# Antibody swaps against a Rab-GAP TBC domain-containing protein

The target is a Rab-GAP TBC domain-containing protein from Protostomia.

Target sequence (residues cited without a prefix): MMGLLSNMLKTKDIDIYEHLKSQELHPQYYSFRSLTLLLSQEFSLPDVLRIWDSVFLDEQRFNFLIKICCSMILIQREAILENDFASNVKLLQNYPRIDINVVITYAVSLA

Starting antibody Fv (heavy chain H: and light chain L:, each numbered sequentially): VH: QVQLQESGAEVMKPGASVKISCKATGYTGTSGLTEWMKQRPGGGLEYIGEISIRRDYKYYNEKFKGKATFTADTSSNTAYMQLSSLTSEDSAVYYCARLHGGYEYWGQGTTLTVSS VL: DIELTQSPATLSVTPGDSVSLSCRASQSIYDVLHWYQQKSHEPPRLLIKYASTLVSGIPSRFSGSGSGTDFTLSINSVETEDFGMYFCGQDLNDHTTFGGGTKLEIK

Every structure and binding outcome here is predicted by computation, not measured.

## Mutant 1

True or false: H:S31->R + H:E50->I + L:Y50->E would cost the binder some of its predicted binding.

True, and the loss is large. In the parent sequence, H:S31 rests against I14, H:E50 forms a salt bridge with K10, and L:Y50 hydrogen-bonds to N7 and T11. The mutant cannot be placed reliably, so no single swap can be blamed, although isoleucine cannot pair with lysine's charge.

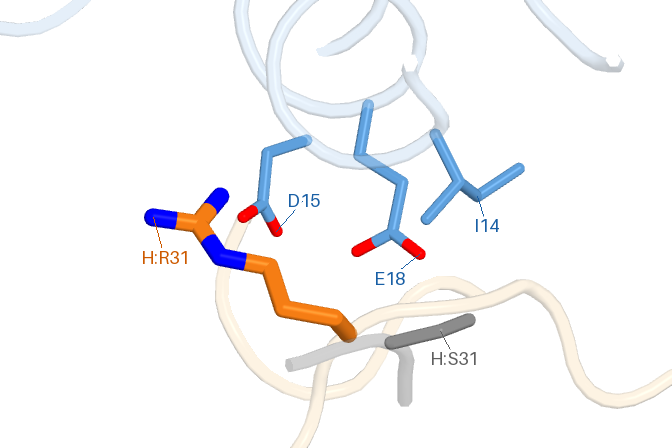
H:S31->R laid onto the parent pose near I14, D15 and E18, with the old side chain gray, the new one orange and target residues blue. Dashes in these pictures mark polar contacts in a single prediction; a bond that most other predictions lack is treated as absent in the text.

## Mutant 2

What does H:T30->G + H:S52->R + L:D91->N do to predicted affinity?

It lowers it sharply, leaving no dependable model of the complex. In the parent, H:T30 grazes D15, H:S52 hydrogen-bonds to E18, and L:D91 to N7. Arginine might seem a good partner for E18, but it may be too long for a space that serine fills.

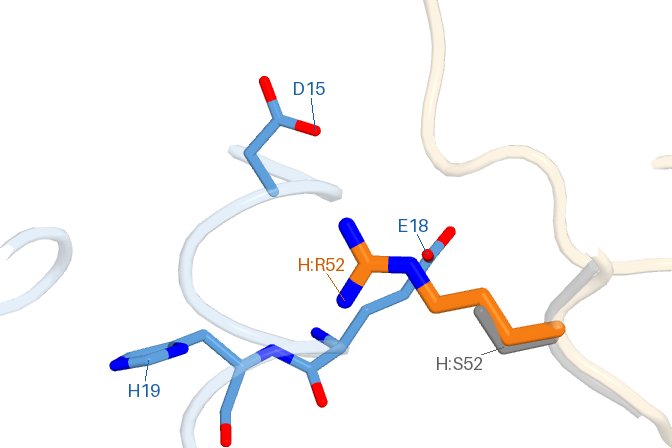
H:S52->R laid onto the parent pose near D15, E18 and H19.

## Mutant 3

Is H:Y57->M + H:L99->I + L:Y30->T tolerated without loss of predicted affinity?

No, much is lost, and the binding geometry becomes uncertain. The parent's H:Y57 lies against K21 and S22, H:L99 against K10, and L:Y30 against L4 and F62. Removing two broad aromatic surfaces at once is a plausible cause.

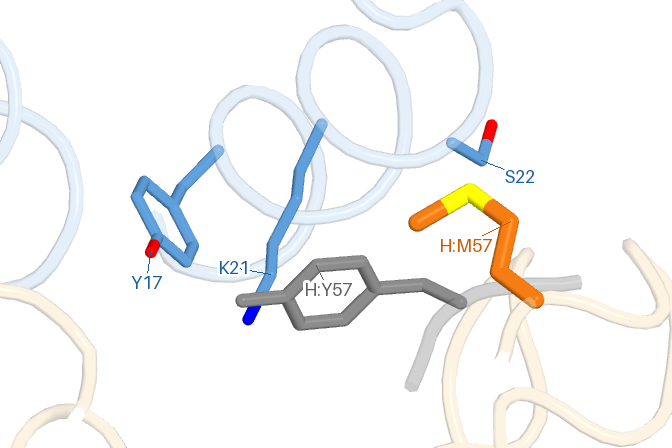
H:Y57->M with Y17, K21 and S22.

## Mutant 4

What happens to modelled binding when the binder carries H:G101->T + L:V55->E?

It improves, and this mutant becomes the parent sequence. Neither position, in CDR-H3 and CDR-L2 respectively, touches the target consistently before or after, and the H:L33 backbone loses a hydrogen bond to E18. The contacts do not explain the gain.

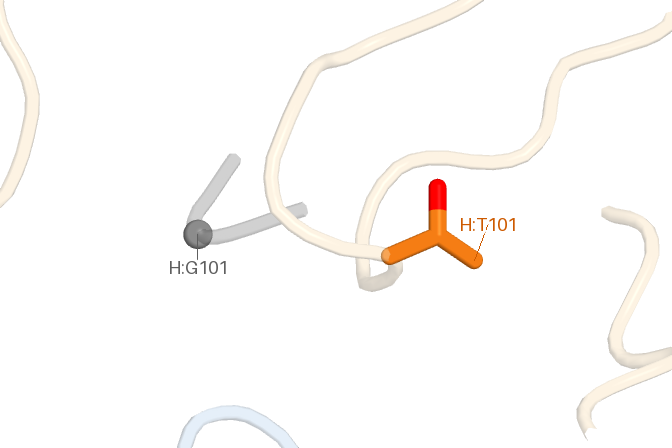
H:G101->T with the old binder laid onto the new pose and no target residue close enough to draw.

## Mutant 5

True or false: L:N93->Y + L:D94->N would cost the binder some of its predicted binding.

True, so the parent stays. In CDR-L3, the tyrosine makes fuller contact with G3 than L:N93 did. However, L:N94 keeps only a hydrogen bond to K21, where aspartate had a salt bridge to it and a hydrogen bond to Y17. Those losses probably outweigh the added packing.

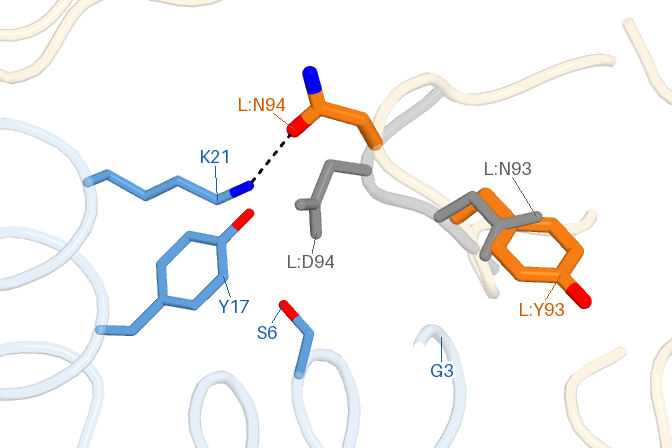
L:D94->N + L:N93->Y with G3, S6, Y17 and K21.

## Mutant 6

What does H:S52->K + L:D94->Q do to predicted affinity?

It lowers it greatly, and no trustworthy complex emerges. Lysine puts another long side chain where H:S52 fits against E18, while glutamine removes the charge that L:D94 offers K21. Either could contribute.

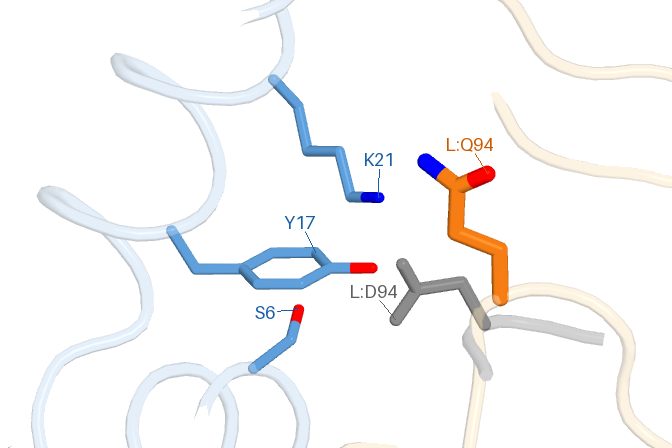
L:D94->Q laid onto the parent pose near S6, Y17 and K21.

## Mutant 7

Is H:D56->H + L:D91->A tolerated without loss of predicted affinity?

No, affinity falls. H:D56 only brushed S22, and histidine makes no lasting contact. L:A91 keeps the backbone hydrogen bond to N7 but cannot make the side-chain one, which suggests that a polar group is useful here. L:D94 also stops packing against Y17.

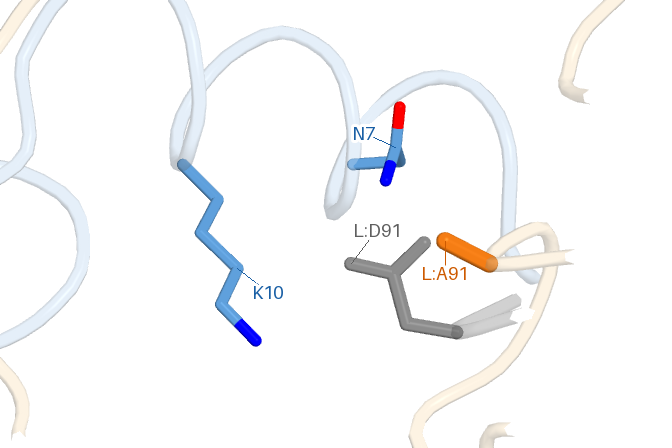
L:D91->A with N7 and K10.

## Mutant 8

What happens to modelled binding when the binder carries H:T30->A + H:S31->D + L:D91->N?

It stays about level, and the parent is kept. In CDR-H1, H:A30 loses contact with D15, while H:D31 gives up serine's contacts with I14 and E18 and sits near the like-charged D15. L:N91 preserves both hydrogen bonds to N7, so this position appears not to require a charge. That points suspicion in mutant 2 toward its heavy-chain swaps.

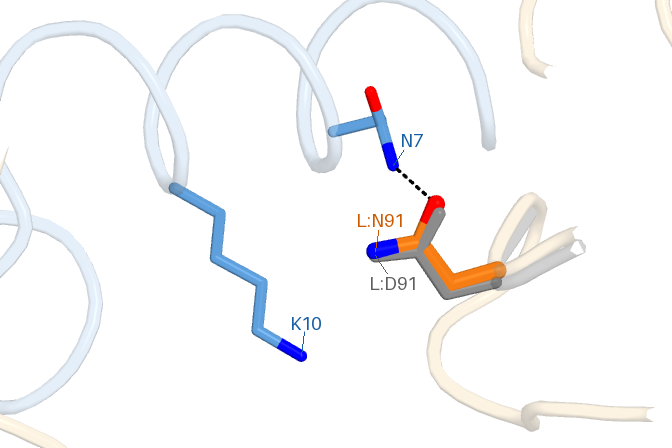
L:D91->N with N7 and K10.

## Mutant 9

True or false: H:S52->R + H:Y57->R would cost the binder some of its predicted binding.

True, by a wide margin, with no reliable placement on the target. Both swaps are in CDR-H2. Arginine may again crowd E18 at H:52, and at H:57 it replaces a ring lying against K21 and S22 with a charge that could repel the lysine.

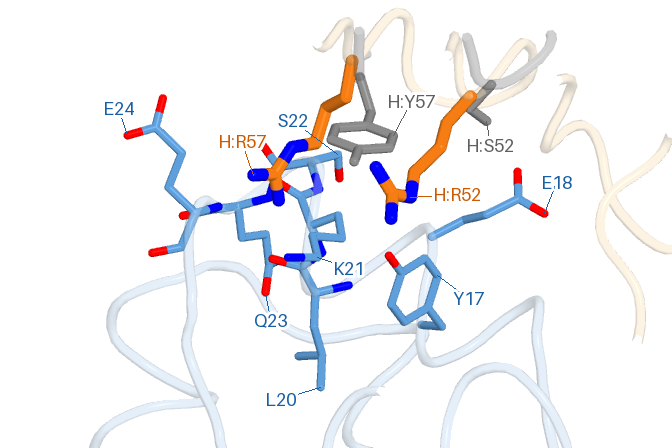
H:S52->R + H:Y57->R laid onto the parent pose near Y17, E18, K21 and S22.

## Mutant 10

What does H:L99->V + H:T101->N + L:H95->P do to predicted affinity?

It lowers it. None of these positions holds a steady target contact in parent or mutant, yet L:D94 loses its hold on Y17 and K21. Proline restricts the backbone, so L:P95 may be displacing its neighbor.

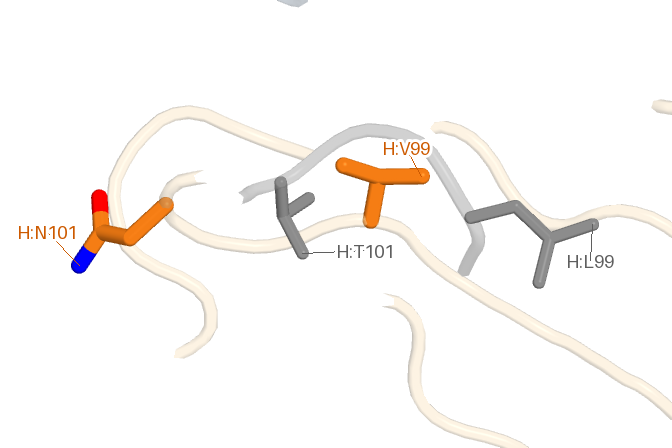
H:T101->N + H:L99->V with the old binder laid onto the new pose and no target residue close enough to draw.

## Mutant 11

Is H:R55->K + H:Y57->R + L:D91->F tolerated without loss of predicted affinity?

No, the drop is steep and the mutant's contacts cannot be trusted. In the parent, H:R55 lies along E18 and hydrogen-bonds to H19. Lysine keeps its charge, but the other swaps remove the ring beside K21 and a polar partner for N7. Their separate effects are unknown.

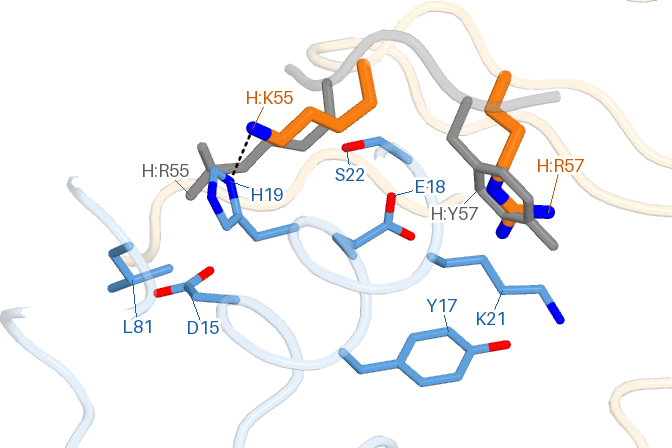
H:R55->K + H:Y57->R with target residues including E18, H19, K21 and S22.

## Mutant 12

What happens to modelled binding when the binder carries H:E50->Q + L:Y50->Q?

It deteriorates. Neutral H:Q50 loses the salt bridge to K10, and H:E35 loses its own too. In CDR-L2, L:Q50 merely skims T11, whereas tyrosine hydrogen-bonded to both N7 and T11. New contacts elsewhere, including H:S31 with D15, apparently do not compensate.

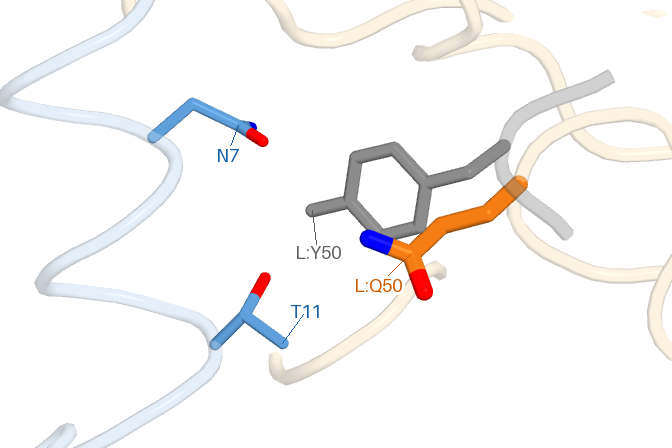
L:Y50->Q with N7 and T11.

## Mutant 13

True or false: L:Y50->D + L:D91->Y + L:D94->T would cost the binder some of its predicted binding.

True. L:Y91 keeps the backbone bond to N7 and trades the side-chain bond for packing against N7 and T11. The short L:D50 no longer reaches either residue, and L:T94 only grazes Y17 and K21. Added packing seems a poor substitute for the lost polar bonds.

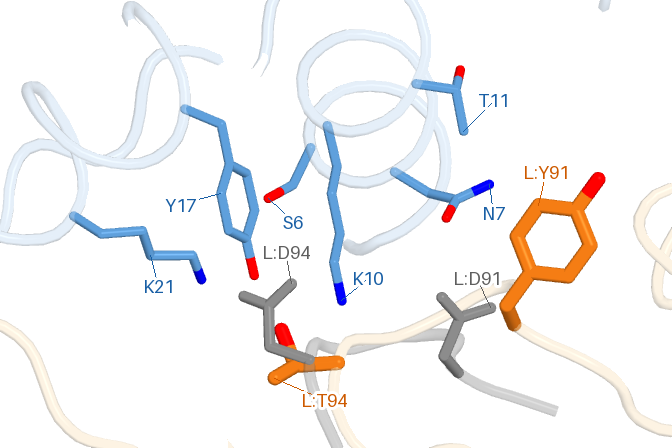
L:D94->T + L:D91->Y with N7, T11, Y17 and K21 among the target residues.

## Mutant 14

What does H:S52->N + H:H100->Y + L:Y30->F do to predicted affinity?

It lowers it. H:N52 still hydrogen-bonds to E18 but loses serine's close packing, and H:Y100 loses histidine's contact with I14. In CDR-L1, L:F30 rests against M1 and L4 but lacks the hydroxyl to bond with M1's backbone. These small losses may add up.

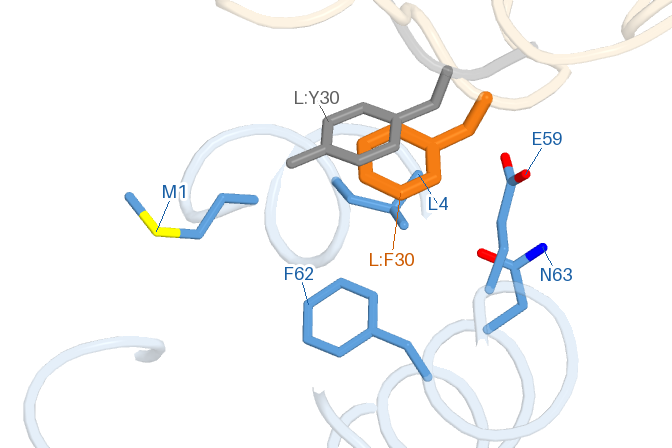
L:Y30->F with M1, L4, E59, F62 and N63.

## Mutant 15

Is H:R55->Y + H:L99->V + H:H100->D tolerated without loss of predicted affinity?

Yes, affinity even improves, and this mutant becomes the parent sequence. H:Y55 gives up arginine's hydrogen bond to H19 but spreads across E18, H19 and S22, while H:R54 gains packing against D15. H:V99 now lightly touches K10 and I14, and H:D100 touches I14 less than histidine did. A ring covering the helix surface may explain the gain, though no mutant isolates it.

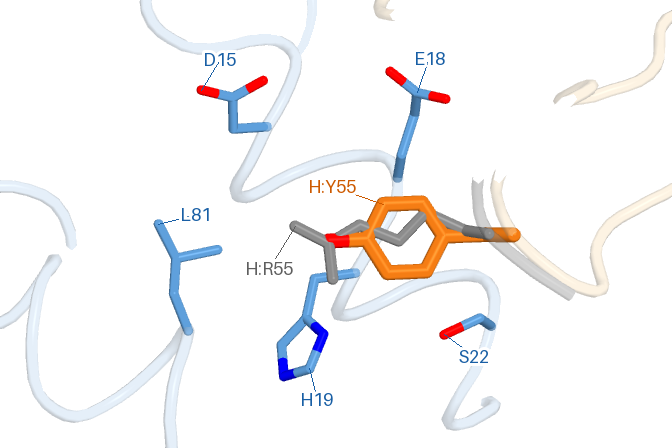
H:R55->Y with D15, E18, H19, S22 and L81.

## Mutant 16

What happens to modelled binding when the binder carries H:V99->I + H:T101->S + L:N93->D?

It stays about level, and the parent is kept. H:I99 brushes K10 and I14 as valine did, and L:D93 likewise just reaches G3. In this parent, H:T101 touches K12 and hydrogen-bonds to the I14 backbone. Serine keeps that bond and leans on I14 instead, so either small hydroxyl side chain seems adequate.

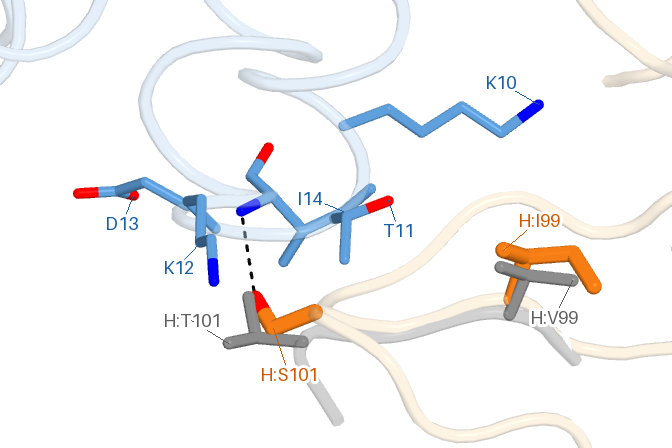
H:T101->S + H:V99->I with K10, T11, K12, D13 and I14.

## What the predictions favor

The best design is mutant 15, carrying H:R55->Y + H:L99->V + H:H100->D + H:G101->T + L:V55->E. It is predicted to bind far better than the start, with a confidently modelled interface.

Final sequence: VH: QVQLQESGAEVMKPGASVKISCKATGYTGTSGLTEWMKQRPGGGLEYIGEISIRYDYKYYNEKFKGKATFTADTSSNTAYMQLSSLTSEDSAVYYCARVDTGYEYWGQGTTLTVSS VL: DIELTQSPATLSVTPGDSVSLSCRASQSIYDVLHWYQQKSHEPPRLLIKYASTLESGIPSRFSGSGSGTDFTLSINSVETEDFGMYFCGQDLNDHTTFGGGTKLEIK

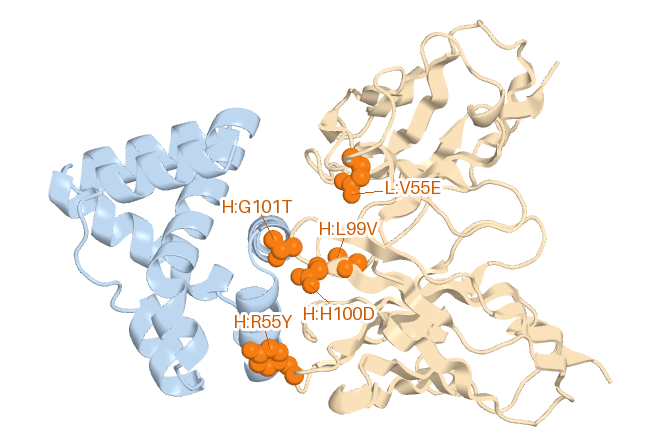
The final complex, with the target pale blue, the binder pale orange and side chains that differ from the start as orange spheres.

The predictions favor acids facing the target's lysines: H:E35, H:E50 and L:D91 around K10, and L:D94 at K21, where it also hydrogen-bonds to Y17. L:91 appears to accept asparagine, which preserves the bonds to N7. Around E18, they favor a small serine at H:52, with H:L33 packed alongside and H:R54 pairing with both D15 and E18.

Tyrosines supply much of the remaining surface: H:Y55 over E18, H19 and S22, H:Y57 against K21, L:Y30 against L4 and F62, and L:Y50 bonding to N7 and T11. At H:101, threonine or serine can reach the I14 backbone.

Because swaps came in groups, the cautions are inferences. The predictions argue against long basic side chains at H:52, neutralizing H:E50 or L:D94, replacing the tyrosines at H:57, L:30 or L:50, removing the side-chain hydrogen bond at L:91, and placing proline at L:95.